The target is a protein containing a PadR transcription regulator N-terminal domain. Its site spans helices, strands and loops, mixing aromatic rings and glycines with positively charged side chains.

Target sequence: MVLAYRGMDADRRAQWLRGVLDLCVLGLLDSGESYGYELAQALGDAGLGQIRGGTLYPVLLRLQRAGLVTTRWHGGDTGPARKYYRLSAAGRAALTQASADWSAFTGSVRTTLRQEER

Starting binder, a helical minibinder of 70 residues: DSEDEREELNWMREMAAGFREELRAGNSETVRDLLEELREIRDTPEVSPKIRELARSLIRELEAALAESQ

This is the structural model for those sequences.
Amino acid sequence: MVLAYRGMDADRRAQWLRGVLDLCVLGLLDSGESYGYELAQALGDAGLGQIRGGTLYPVLLRLQRAGLVTTRWHGGDTGPARKYYRLSAAGRAALTQASADWSAFTGSVRTTLRQEER
Amino acid sequence: DSEDEREELNWMREMAAGFREELRAGNSETVRDLLEELREIRDTPEVSPKIRELARSLIRELEAALAESQ
């Protein structure tokens, strides 16, 4: 019983995340620039599960091609150079709009799930 | 330092493995996008030699996998 519950929970989380991962990445970058491995760790710390590079990198490339993030190489003095991502002006506007859209969407979903509480 | 390099190398390997799964699912455009990123890494002098060598190796692997999916 417990094993089935935990397995379904992880599958449901992954399924739902596919629809919002772009928004989560934009949100994490609002705090400052970051790189792929660091972003994956931050998503895990937020409780969204372990995000693999094969899932995250397509998101980052899509955001870059859409002009929502910009990149630069940083480091190389004491460790490897890493590709850092930063929100562009368009990215900040997209984050604001998508956050509002997500709040409205989740409110609508919650209405359909809610039963009168006692 | 060398801990950061190992983390980046492991991250790149994980990335490539996941994209192989994407190719099997029919998402070849995603794999082509990854190939473009790996080529940028290979061609960026600021990136460490070990990371650029891994990029070359992963390019070969993913190109071969893409050809097999034909």

Every structure and outcome here comes from computation, with nothing measured in the laboratory. Each step mutates the parent sequence, meaning the best binder so far, and is compared with it.

Q: What do F19N and E37N do? Binder Phe19 rests against target Tyr57 and Pro58, and binder Glu37 pairs with target Lys83.

A: The pair ranks worse and is dropped. No reliable complex emerges; losing either the aromatic packing or the salt bridge could be responsible.

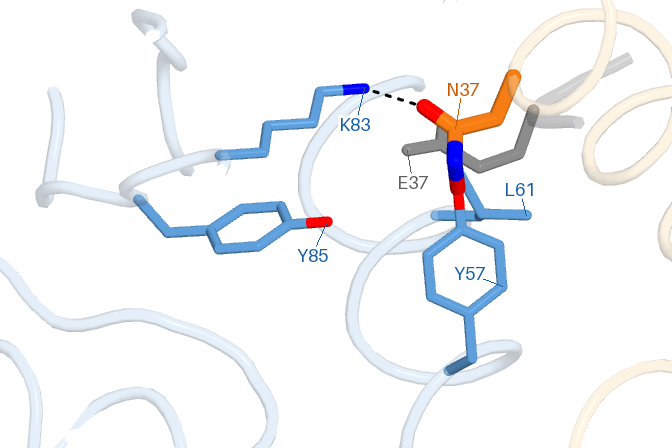
E37N is shown near target Tyr57, Leu61 and Lys83, with the old side chain gray, the new one orange and target residues blue. Throughout, dashed lines are the polar contacts of just the one model drawn; the text counts only contacts that most of the models share.

Q: How does V47D fare, in the binder loop where valine lies against target Trp73?

A: It is predicted to diminish binding, so the parent sequence stays. The binder's placement becomes uncertain, plausibly because a carboxylate is costly to bury against an indole ring.

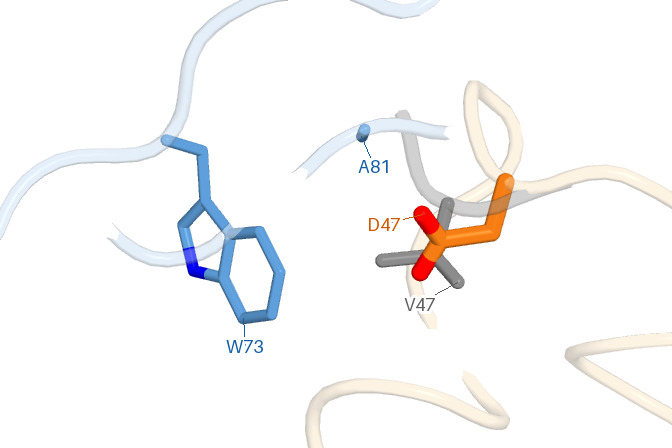
V47D is shown with target Trp73 and Ala81.

Q: What about W11Q with M15T? In the first helix, binder Trp11 touches target Gly36, Tyr37, Ala40, Arg52, Gly53 and Leu56, while binder Met15 meets target Tyr57.

A: This step ranks worse and is discarded. The model finds no dependable arrangement, and the smaller, polar side chains probably cover this patch poorly.

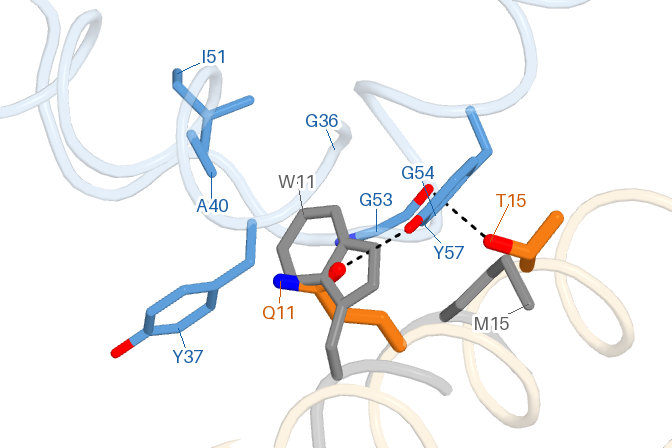
W11Q and M15T appear near target Tyr37, Gly53 and Tyr57.

Q: What follows from W11E and E37V, replacing that same tryptophan and the glutamate paired with target Lys83?

A: Predicted binding diminishes, and neither is kept. Without a trustworthy pose, charge in a nonpolar patch and a missing salt bridge are both only possible causes.

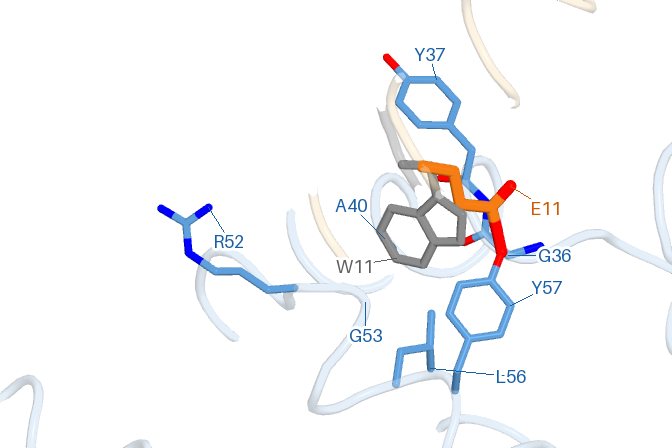
W11E appears among target Tyr37, Ala40, Arg52 and Tyr57.

Q: What happens with E8Q, W11M and D33L? Besides the tryptophan, these replace binder Glu8 and Asp33, which form salt bridges with target Arg82 and Arg65 respectively.

A: The design ranks far better and becomes the parent sequence. Binder Gln8 lies against target Arg82, binder Met11 against target Tyr37 and Tyr57, and binder Leu33 against target Leu61 and Arg65. Flexible methionine may suit the two rings, and leucine may suit the nonpolar surface beside arginine's charged tip, but the contributions cannot be separated.

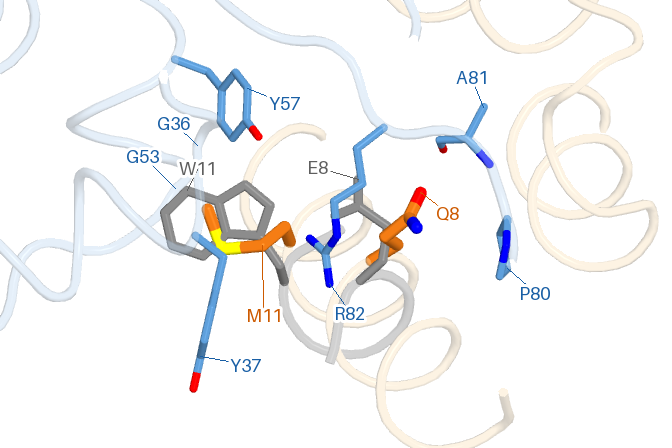
W11M and E8Q are drawn with target Tyr37, Tyr57 and Arg82.

Q: How do D1M, D4G and L33A fare? Binder Asp1 grazes target Pro80, binder Asp4 pairs with target Arg82, and binder Leu33 covers target Leu61 and Arg65.

A: They are predicted to diminish binding greatly and are dropped. Binder Met1 finds no lasting partner, binder Gly4 makes a backbone hydrogen bond to target Arg82, and binder Ala33 scarcely reaches leucine's former partners. Lost packing is a likely cause, though contacts around target Pro80 to Arg82 also rearrange.

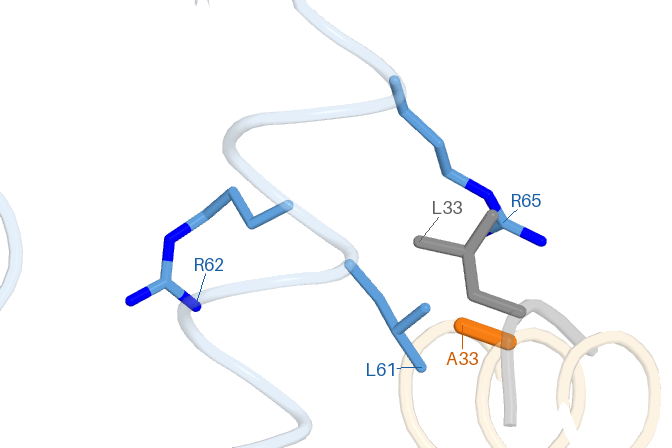
L33A is drawn with target Leu61, Arg62 and Arg65.

Q: What does N10Q do, at a first-helix asparagine with no consistent target contact?

A: It is predicted to boost binding and is carried forward. Binder Gln10 just brushes target Tyr37, and binder Asp4 gains packing against target Arg82. These small changes explain little; glutamine's greater preference for helices may help.

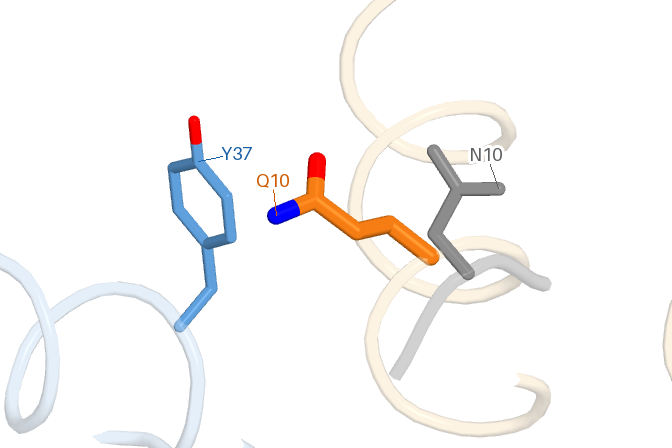
N10Q is shown beside target Tyr37.

Q: What about T44I, where a loop threonine of the binder touches target Trp73?

A: It ranks far worse, and threonine stays. The complex cannot be modelled reliably. Both side chains are branched, so the added bulk or the missing hydroxyl may unsettle the loop.

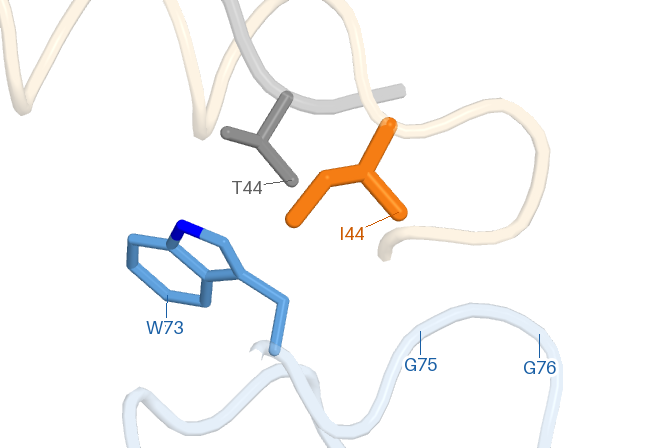
T44I appears with target Trp73, Gly75 and Gly76.

Q: What comes of E14N, R32S and V47L? Binder Glu14 lies against target Arg52 and Gly53 and hydrogen-bonds to the target backbone at Gly53 and Gly54. Binder Arg32 sits near the like charge of target Arg65, and binder Val47 touches target Trp73.

A: Predicted binding diminishes sharply, leaving the parent sequence in place. No convincing pose remains. Shortening the glutamate or enlarging the valine may outweigh any relief of repulsion.

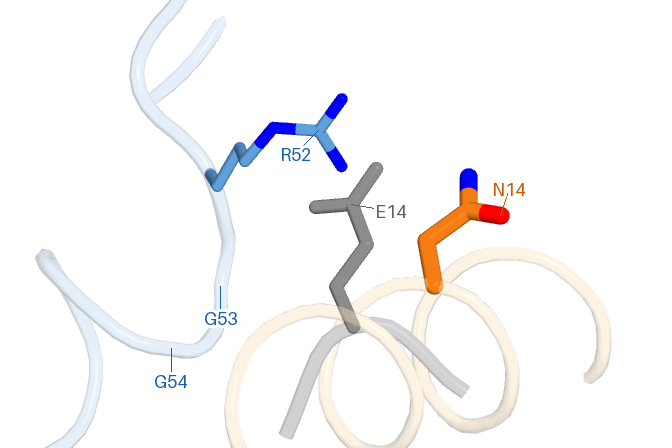
E14N is shown with target Arg52, Gly53 and Gly54.

Q: How does E46L fare? This loop glutamate of the binder shares a backbone-to-backbone hydrogen bond with target Ala81.

A: The ranking is essentially unchanged, and the mutation is not adopted. Leucine keeps the bond, which needs no particular side chain, and adds packing against target Ala81. Gains at target Pro80 may be offset by losses at target Gly53 and Leu61.

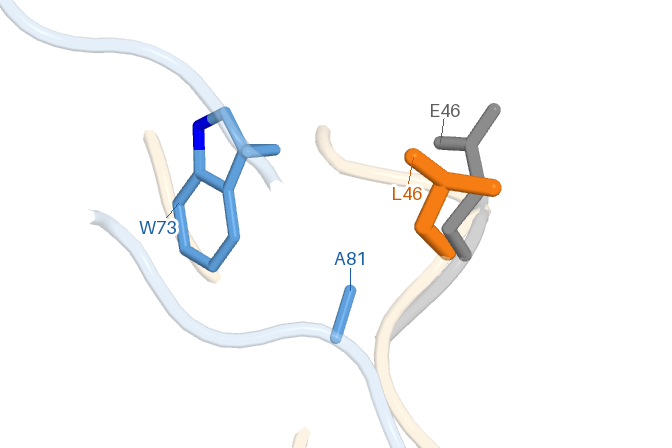
E46L is drawn near target Trp73 and Ala81.

Q: What does M11I do to the binder position touching target Tyr37 and Tyr57?

A: The design ranks far worse, so methionine remains. Isoleucine still touches both rings, although binder Glu14 loses its packing against target Gly53. The contacts hardly explain so large a drop; a side chain branched near the backbone may fit less comfortably.

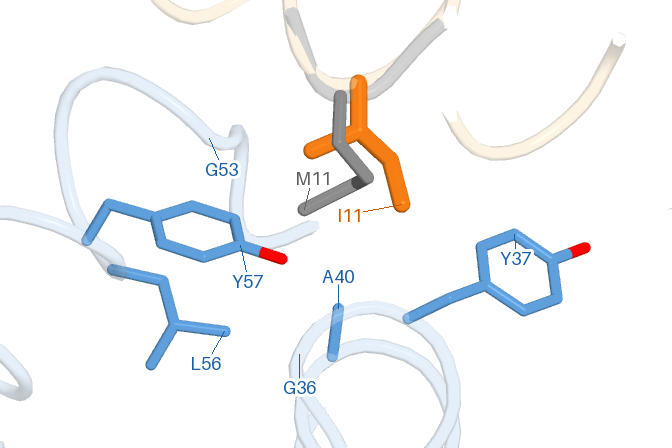
M11I appears among target Tyr37, Gly53 and Tyr57.

Q: What about M11W, E40F and T44L? The methionine touches the two target tyrosines, binder Glu40 hydrogen-bonds to target Trp73 and pairs with target Lys83, and binder Thr44 touches that same tryptophan.

A: Together they are predicted to diminish binding greatly, and none is kept. The binder has no reliable placement. All three add bulk and two remove polar groups, so crowding and lost polar bonds are both plausible.

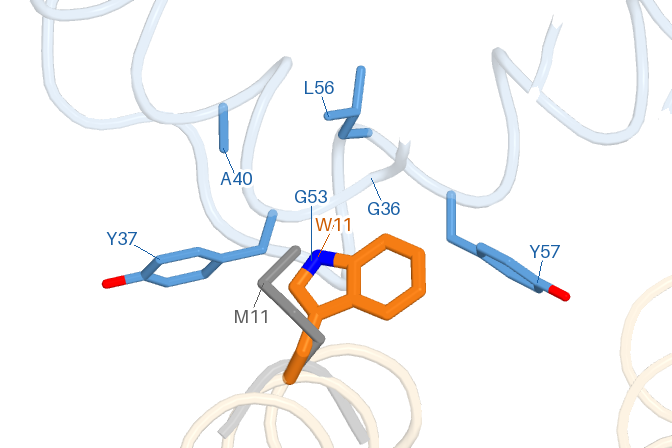
M11W is shown with target Tyr37, Leu56 and Tyr57.

Q: What happens with D4G and T30N? Binder Asp4 packs and pairs with target Arg82, while binder Thr30, in the second helix, touches target Pro58.

A: This step ranks better and supplies the new parent sequence. Binder Gly4 only skims target Pro80 and Arg82, while binder Asn30 keeps the proline contact and adds a hydrogen bond to target Arg62. Binder Leu33, Leu34 and Glu40 gain packing, though contacts with target Leu61 and Ala81 are lost elsewhere. The amide may help seat the second helix, but neither mutation is tested alone.

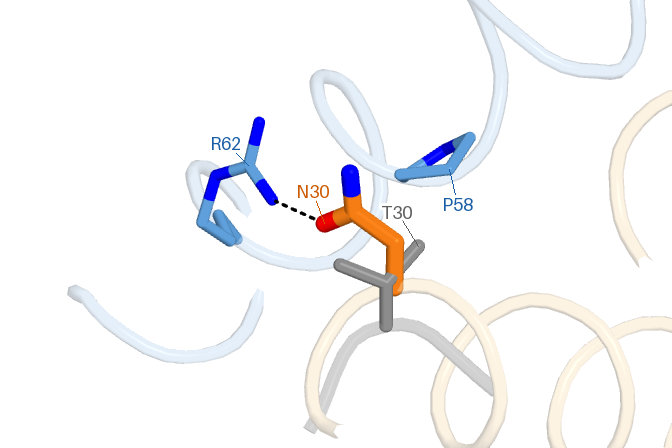
T30N is drawn with target Pro58 and Arg62.

Q: How do E22Y and A64P fare, in the binder's first and third helices, where neither old residue steadily touches the target?

A: Predicted binding stays about level, and the parent sequence stands. Binder Tyr22 meets target Gly54 and hydrogen-bonds to its backbone, while binder Pro64 has no regular partner. The new contact may add little, or proline's strain on a helix may cancel it.

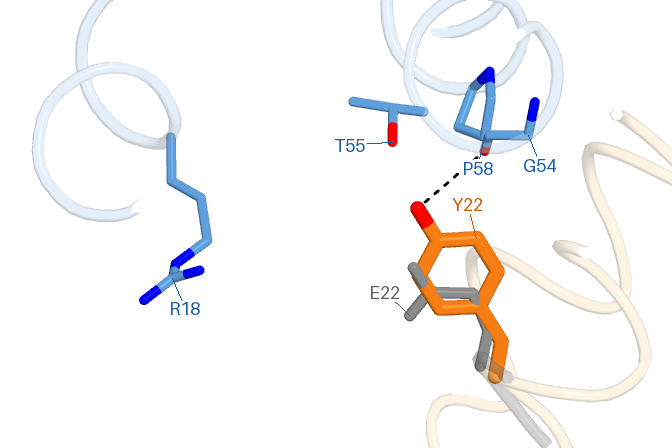
E22Y appears near target Gly54, Thr55 and Pro58.

Q: What does E46F do, now that binder Glu46 only grazes target Gly76 and Ala81?

A: It ranks far worse and is set aside. The ring lies against target Gly75, Gly76 and Ala81, but binder Val47 loses target Trp73. Since leucine is tolerated here in an earlier parent sequence, the larger ring may be displacing the loop.

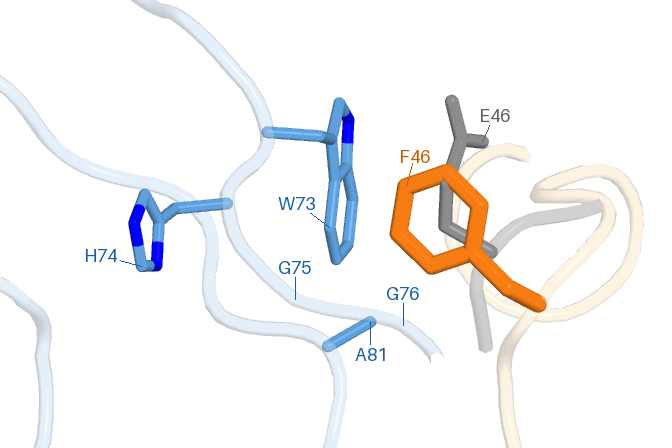
E46F is shown with target Trp73, Gly75, Gly76 and Ala81.

Q: What follows from G4M, L34E and E40F? Binder Gly4 skims target Pro80 and Arg82, binder Leu34 covers target Gly54 and Pro58, and binder Glu40 engages target Trp73 and Lys83.

A: They are predicted to diminish binding steeply and are dropped. No credible pose emerges. Burying a charge in place of leucine, or losing the glutamate's polar bonds, could explain it.

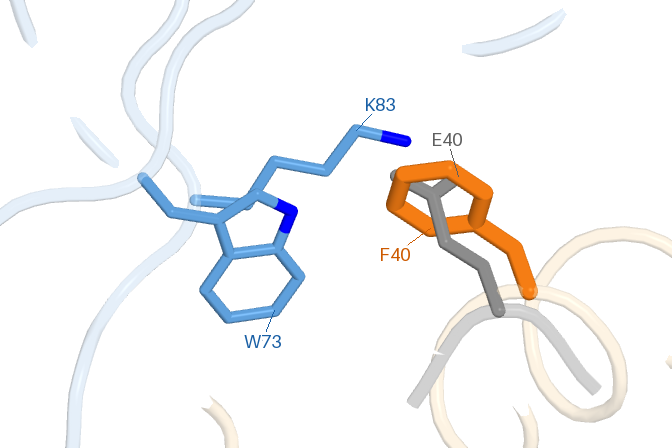
E40F is drawn beside target Trp73 and Lys83.

The best design overall carries D4G, E8Q, N10Q, W11M, T30N and D33L. It ranks far better than the start, and its interface is predicted with confidence.

Its sequence: DSEGEREQLQMMREMAAGFREELRAGNSENVRLLLEELREIRDTPEVSPKIRELARSLIRELEAALAESQ

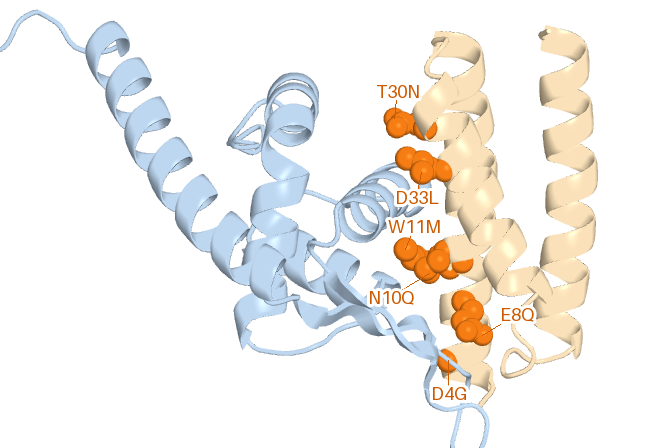
The whole final complex shows the target in pale blue and the binder in pale orange, with side chains that differ from the start as orange spheres.

In the binder's first helix, the predictions favor flexible Met11 against target Tyr37 and Tyr57, with binder Met15 also touching the latter. Polar contacts flank them: binder Glu7 with target Arg82, binder Gln8 with the backbone of target Ala81, and binder Glu14 with target Arg52 to Gly54. Glutamine is preferred to asparagine at binder position 10.

In the second helix, the favored design lays nonpolar Leu33 and Leu34 around target Pro58, with binder Asn30 bonding to target Arg62. Acidic residues match the target's positive charges: binder Glu36 meets target Arg65, and binder Glu37 and Glu40 meet target Lys83. In the binder's loop, compact Thr44 and Val47 rest on target Trp73.

Single mutations argue against isoleucine at binder positions 11 and 44, phenylalanine at 46 and aspartate at 47. Combined mutations suggest, less firmly, keeping both leucines and the glutamates at binder positions 14, 37 and 40. Extra contacts alone do not ensure better predicted binding.